A phenylalanine, set among leucines and a methionine, marked the site on the target, a POU-specific domain-containing protein from ray-finned fish. The binder was a nanobody. Nothing was measured in a lab: every structure and outcome here was computed.

Target sequence: LKILKNDLEELEQFARTFKQRRIKLGFTQGDVGLAMGKLYGNDFSQTTISRFEALNLSFKNMCKLKPLLEKWLTDAGNHHKQLH

Starting nanobody: QVQLVESGGGSVQAGGSLRLSCAASGNIDGINVMGWFRQAPGKEREGVAALSILYGKTYYADSVKGRFTVSLDNAKNTVYLQMNSLKPEDTALYYCAASEGIGYRKMHRPRFYDYWGQGTQVTVSA

Predicted structure:
Amino acid sequence: LKILKNDLEELEQFARTFKQRRIKLGFTQGDVGLAMGKLYGNDFSQTTISRFEALNLSFKNMCKLKPLLEKWLTDAGNHHKQLH
Amino acid sequence: QVQLVESGGGSVQAGGSLRLSCAASGNIDGINVMGWFRQAPGKEREGVAALSILYGKTYYADSVKGRFTVSLDNAKNTVYLQMNSLKPEDTALYYCAASEGIGYRKMHRPRFYDYWGQGTQVTVSA
Repeated sequence: LKILKNDLEELEQFARTFKQRRIKLGFTQGDVGLAMGKLYGNDFSQTTISRFEALNLSFKNMCKLKPLLEKWLTDAGNHHKQLH
Repeated sequence: QVQLVESGGGSVQAGGSLRLSCAASGNIDGINVMGWFRQAPGKEREGVAALSILYGKTYYADSVKGRFTVSLDNAKNTVYLQMNSLKPEDTALYYCAASEGIGYRKMHRPRFYDYWGQGTQVTVSA
């Protein structure tokens, strides 16, 4: 599997943005892990989220998780706005 | 699975040099970072030097900068730690470690690494 520089930059930027948004929305890494497990049926843990944010996952796993976390972040942001 | 085997440890007088080797085998295609750690009795394991294969970045602990050099031989899948101007304070069990993580900013942290060698002893006499 070849890793393109632009793909790495996108993953790095998303990880930073995700962490900032998670914190602003008031969620712990554990909260996200639990919520992701409920949504997708997978065992997500605080450690998984922590490693994602620290870029401490393989490229393949970063690419697998990004769209799932992106979806969750969008849904969490929309729900937050509707509730005020 | 990834296996890491260290060699090159031993005893040396202060001011001497040693070169540690770490041969990686198994499913190593996904390894992006290799590093060296050390642990002296009664102390926590600490990062010594590391190399991000993906970014070409290196890390060195302040205590070893200018004396130690980490390098990689891709053909042999082997990472080296050249240790010059050795001091008694460098005495420790030295571990090789490897990570599939894509980042390089946390290469000093043991928790960043997925695979660990058994360690090789380095003893530096006054």

Numbering runs sequentially along each chain, with no antibody scheme. The nanobody initially met the target's helices and loops through CDR2 and CDR3. Each variant was built on the current lead and compared with it, and all mutations were in the binder.

## Variant 1: Lys106Tyr

Lys106, in CDR3, only grazed the target's Ala54. Lys106Tyr made the binder stickier in the prediction and was carried forward. The tyrosine packed against Ala54, whose methyl group probably suited a flat ring better than a flexible, charged chain.

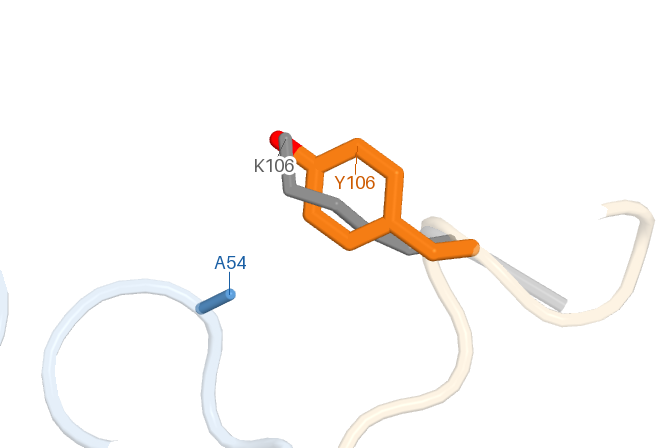
Lys106Tyr beside the target's Ala54, with the old side chain gray, the new one orange and target residues blue. Throughout, dashed lines are the polar contacts of just the one model drawn; the text goes by what most predictions agree on, which may be fewer bonds.

## Variant 2: Gly30Ser

Gly30, in CDR1, had no steady contact with the target. Predicted binding was unchanged by Gly30Ser, which was not kept. The serine made no lasting contact either.

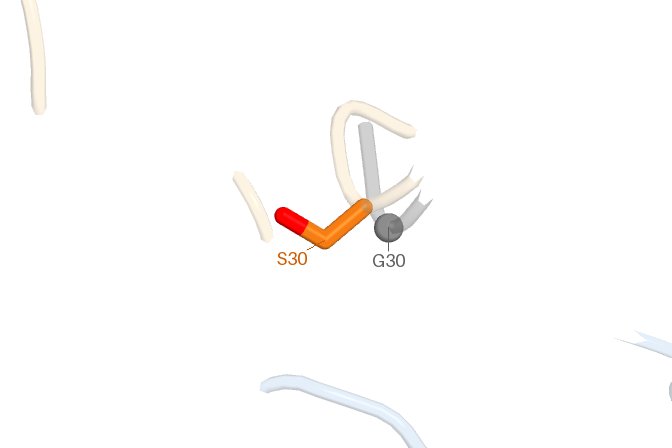
Gly30Ser, with no target residue near enough to draw.

## Variant 3: Ile102Tyr

Ile102, in CDR3, nestled against the target's Leu8, Leu11, Leu55, Phe59 and Met62, and its backbone hydrogen-bonded to those of Leu55 and Leu57. Carrying Ile102Tyr, the nanobody was predicted to bind far more weakly. No reliable pose emerged, suggesting that this greasy pocket could not accommodate a long ring with a polar tip.

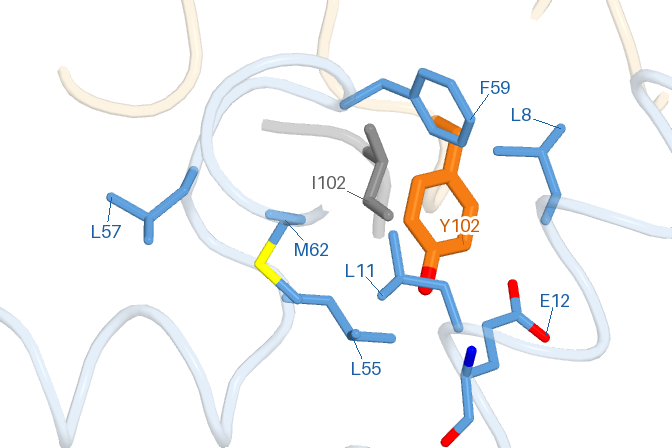
Ile102Tyr among the target's Leu8, Leu11, Leu55, Phe59 and Met62.

## Variant 4: Asp114Asn

Asp114, in CDR3, formed a salt bridge with the target's Arg51. With Asp114Asn, the complex was expected to be less stable. Asparagine, similar in shape but neutral, held no steady contact, so the charge probably mattered.

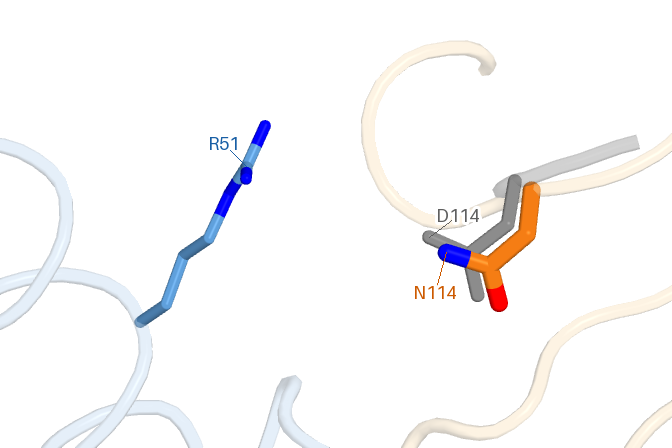
Asp114Asn near the target's Arg51.

## Variant 5: Glu100Gln + Gly103Glu

In CDR3, Glu100 rested on the target's Ser58, and Gly103 shared a backbone hydrogen bond with the target's Leu55. The pair left the binder far less sticky in the model, with no trustworthy pose. Glutamate may have crowded the backbone pairing, though the two effects could not be separated.

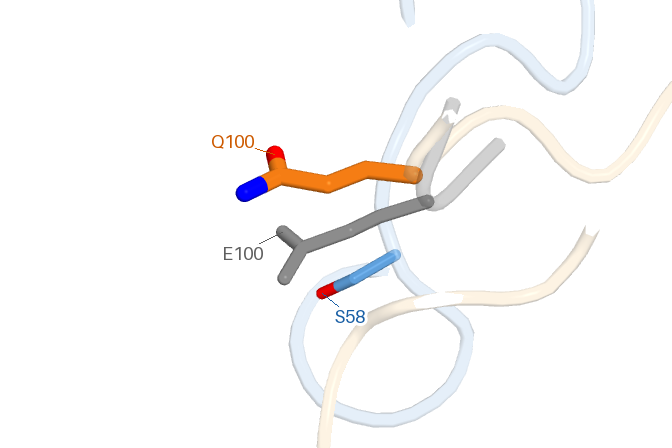
Glu100Gln near the target's Ser58.

## Variant 6: Tyr55Arg

The binder's Tyr55, in CDR2, hydrogen-bonded to the target's Glu12. Computed binding improved with Tyr55Arg, which joined the current lead. Arginine formed a salt bridge with Glu12, likely gaining by offering this acidic residue an opposite charge.

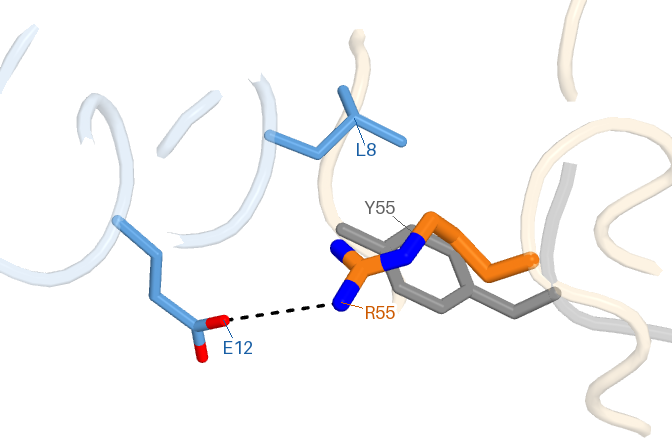
Tyr55Arg with the target's Leu8 and Glu12.

## Variant 7: Gly101Ser

Gly101, in CDR3, brushed the target's Leu55, Asn56 and Leu57. With Gly101Ser, the nanobody was a weaker predicted binder.

The serine packed on Asn56 and hydrogen-bonded to it and to the Leu55 backbone. However, Glu100 left the target's Ser58, Ile102 lost its backbone bond to Leu55, and Asp114 lost its salt bridge to Arg51. Making room for a side chain apparently shifted the loop, costing more than the new bonds repaid.

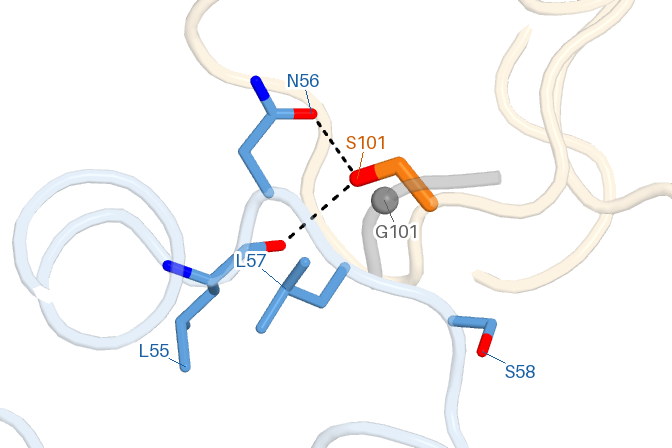
Gly101Ser beside the target's Leu55, Asn56, Leu57 and Ser58.

## Variant 8: Gly103Ala

Gly103 paired its backbone with that of the target's Leu55. Once it became alanine, the modelled complex was far less stable, and no dependable pose remained. Even a methyl group seemed too much, perhaps because space was tight or the loop needed a bend that glycine adopts most easily.

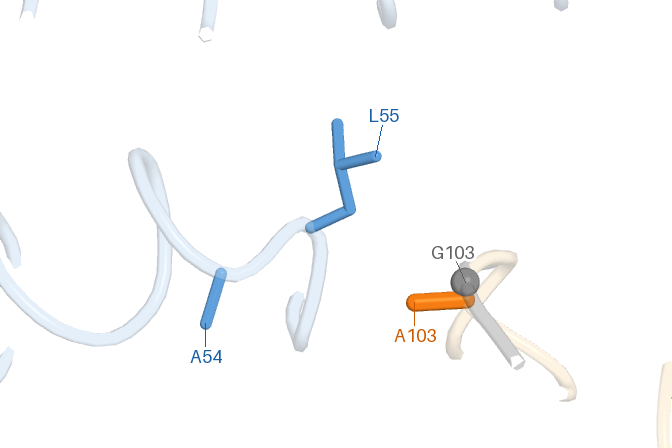
Gly103Ala beside the target's Ala54 and Leu55.

## Variant 9: Ile102Thr + Phe112His

Ile102 filled the hydrophobic pocket, while Phe112, also in CDR3, lay against the target's Asn56. Together the mutations sharply reduced predicted stickiness, and the binder could not be placed with confidence. A smaller, polar threonine would plausibly fill the pocket poorly, but histidine may have contributed.

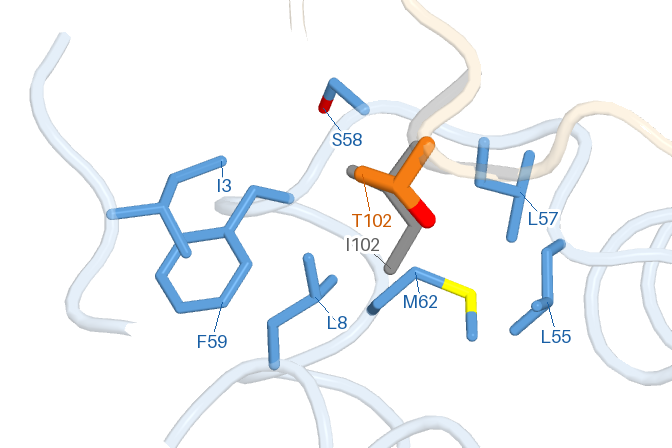
Ile102Thr among the target's Leu8, Leu55, Phe59 and Met62.

## Variant 10: Phe112Ala

Phe112 leaned on the target's Asn56. Computed binding stayed about the same with Phe112Ala, and the current lead stood. Alanine merely skimmed the target's Arg51 and Asn56, but the binder's Tyr106 now packed on Asn56 and its Arg111 gained a backbone hydrogen bond to Arg51. These neighbors may have compensated for the missing ring.

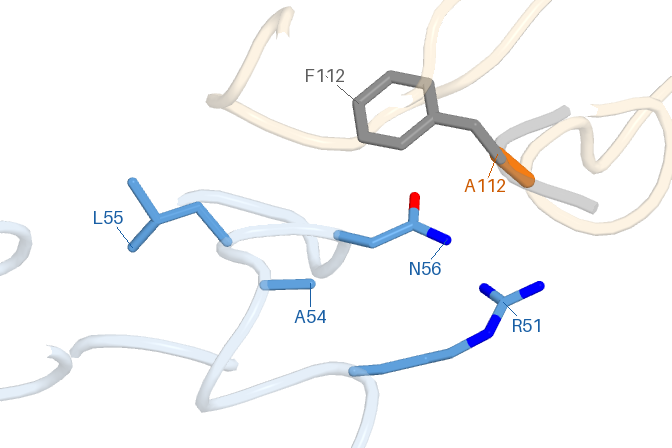
Phe112Ala near the target's Arg51 and Asn56.

## Variant 11: Leu54Asp

The binder's Leu54, in CDR2, packed against the target's Ile3 and Leu8. Carrying Leu54Asp, the nanobody was expected to bind far more weakly. It found no convincing pose, probably because a carboxylate would shed water against this oily patch and gain no polar partner.

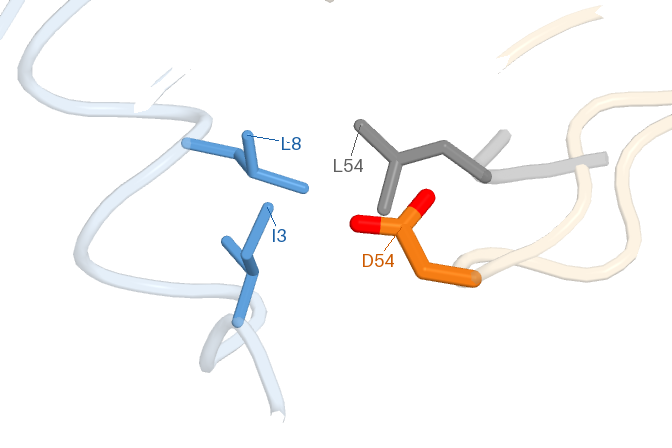
Leu54Asp beside the target's Ile3 and Leu8.

## Variant 12: Arg55Tyr + Arg111Ser

Arg55 held the salt bridge to the target's Glu12, and Arg111, in CDR3, lightly touched the target's Asn56. With both mutations, the predicted complex was less stable. Tyrosine packed on Leu8 and Glu12 and hydrogen-bonded to the latter, while serine only grazed Arg51 and Asn56. The lost salt bridge was the likelier cause, since this reversed variant 6.

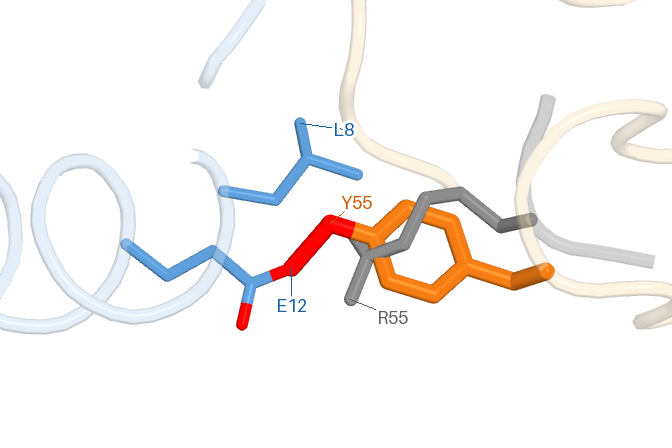
Arg55Tyr with the target's Leu8 and Glu12.

## Variant 13: Ile102Arg + Phe112Ile

Ile102 occupied the pocket by the target's Phe59, and Phe112 covered the target's Asn56. The pair rendered the modelled binder far less sticky, without a credible pose. Since position 112 had tolerated alanine, suspicion fell mainly on placing a long, charged arginine among hydrophobic residues.

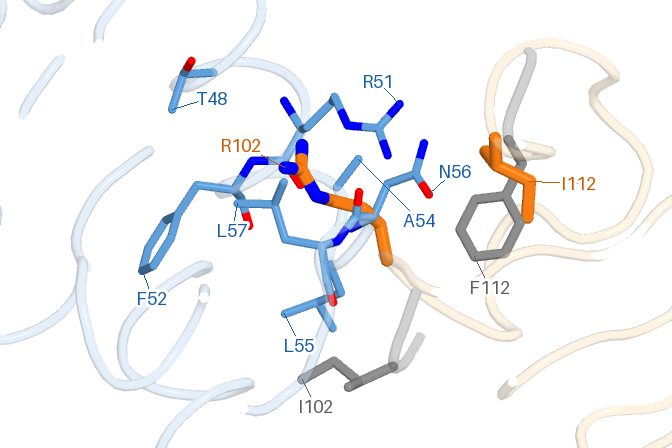
Ile102Arg + Phe112Ile laid onto the earlier design's pose, near the target's Arg51, Leu55, Asn56 and Leu57.

## Variant 14: Gly103Leu

Gly103 lay backbone to backbone with the target's Leu55. Predicted binding fell steeply with Gly103Leu, and the pose became uncertain. Like alanine, leucine suggested that this spot could not take a side chain, even a hydrophobic one.

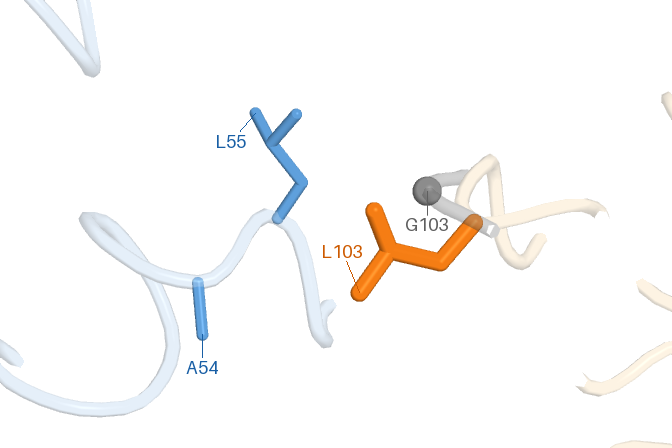
Gly103Leu beside the target's Ala54 and Leu55.

## Variant 15: Gly30Ser + Glu100Arg

Gly30 had no steady partner, and Glu100 packed on the target's Ser58. Carrying both mutations, the nanobody was predicted to bind much like the current lead, which stayed in place. Ser30 remained unengaged, Arg100 brushed the target's Leu57 and Ser58, and Phe112 gained a backbone hydrogen bond to Asn56. Charge at position 100 seemed to matter little.

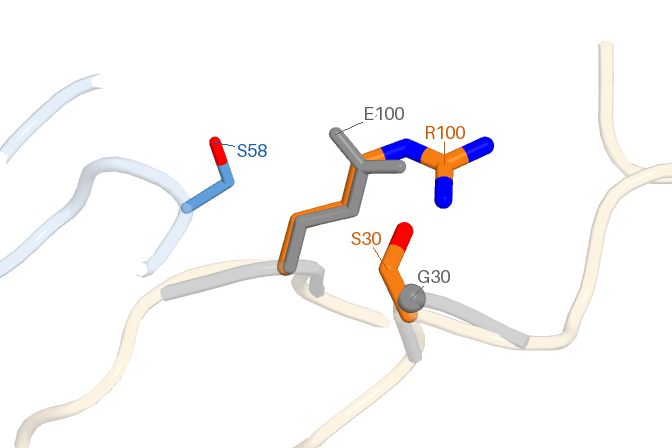
Glu100Arg, made together with Gly30Ser, near the target's Ser58.

## Variant 16: Leu54Trp + Phe112Trp

The binder's Leu54 contacted the target's Ile3 and Leu8, and Phe112 contacted Asn56. With both mutations, the complex was computed to be more stable, and this variant became the current lead.

Trp54 kept the leucine's partners and also reached the target's Phe59. Trp112 spread across the target's Ala54, Leu55 and Asn56, while Tyr106 lost its packing on Ala54. The larger rings probably buried more surface, though neither could be credited alone.

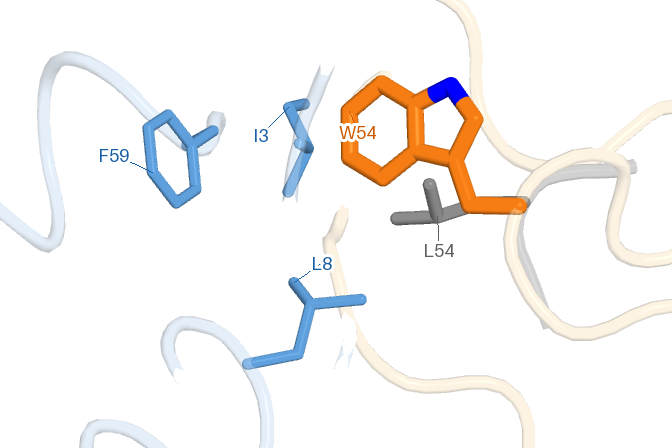
Leu54Trp with the target's Ile3, Leu8 and Phe59.

## Variant 17: Trp54Gln

Trp54 covered the target's Ile3, Leu8 and Phe59. Trp54Gln made the binder far less sticky in the prediction. Glutamine scarcely reached Ile3 and Leu8 and lost Phe59. Together with the aspartate result, this suggested that the patch needed a hydrophobic partner.

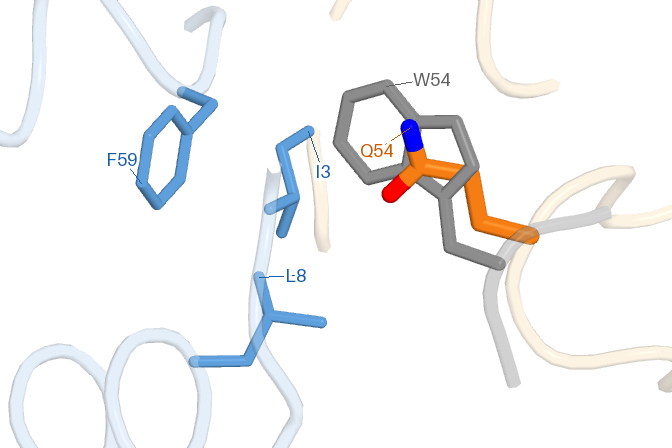
Trp54Gln with the target's Ile3, Leu8 and Phe59.

## Variant 18: Trp112Leu

Trp112 lay across the target's Ala54, Leu55 and Asn56. Computed binding weakened with Trp112Leu. Leucine packed only on Asn56, although Tyr106 returned to Ala54. Given that phenylalanine and alanine had fared alike, the benefit here seemed to require tryptophan's breadth.

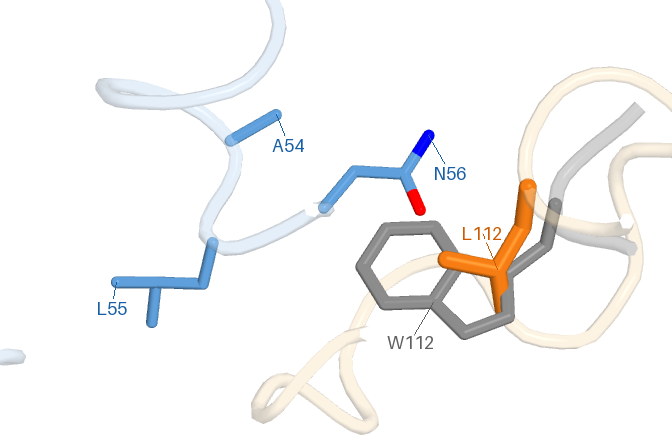
Trp112Leu with the target's Ala54, Leu55 and Asn56.

## Variant 19: Gly101Gln

Gly101 sat lightly against the target's Leu55, Asn56 and Leu57. Carrying Gly101Gln, the nanobody was a far weaker predicted binder, with no reliable pose. The longer side chain presumably worsened the crowding suspected with serine.

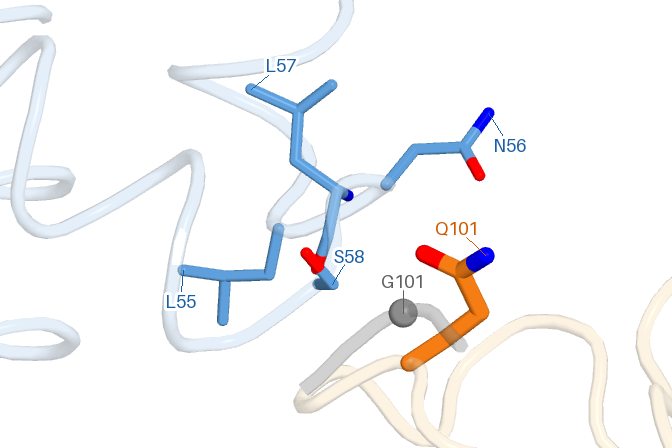
Gly101Gln beside the target's Leu55, Asn56, Leu57 and Ser58.

## The final design

The best design was variant 16, which carried Leu54Trp + Tyr55Arg + Lys106Tyr + Phe112Trp. Its interface was modelled with confidence, and its predicted binding was far better than the starting nanobody's.

Final nanobody: QVQLVESGGGSVQAGGSLRLSCAASGNIDGINVMGWFRQAPGKEREGVAALSIWRGKTYYADSVKGRFTVSLDNAKNTVYLQMNSLKPEDTALYYCAASEGIGYRYMHRPRWYDYWGQGTQVTVSA

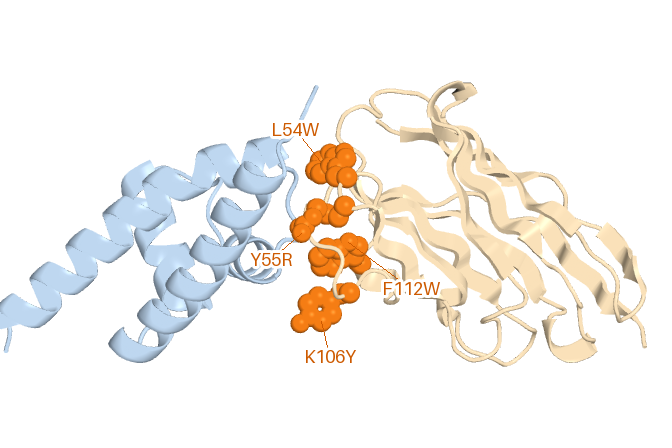
The final complex, with the target pale blue, the binder pale orange and side chains that differ from the start as orange spheres.

## What the target wants from a binder

The predictions favored a compact hydrophobic side chain, isoleucine, at binder position 102, in the pocket formed by the target's Leu8, Leu11, Leu55, Phe59 and Met62. They favored glycine on either side, at 101 and 103, apparently so that CDR3 could pair its backbone with the target's Leu55 and Leu57.

Around that core, they favored tryptophan at binder position 54, over the target's Ile3, Leu8 and Phe59, and at 112, over Ala54, Leu55 and Asn56. Charges did best facing their opposites: the binder's Arg55 with Glu12, and its Asp114 with Arg51. Tyrosine at 106 helped when introduced, though its packing on Ala54 did not persist, and positions 30 and 100 appeared tolerant.

The predictions argued against side chains at 101 or 103, bulky or polar replacements at 102, polar or charged residues at 54, and giving up either salt bridge.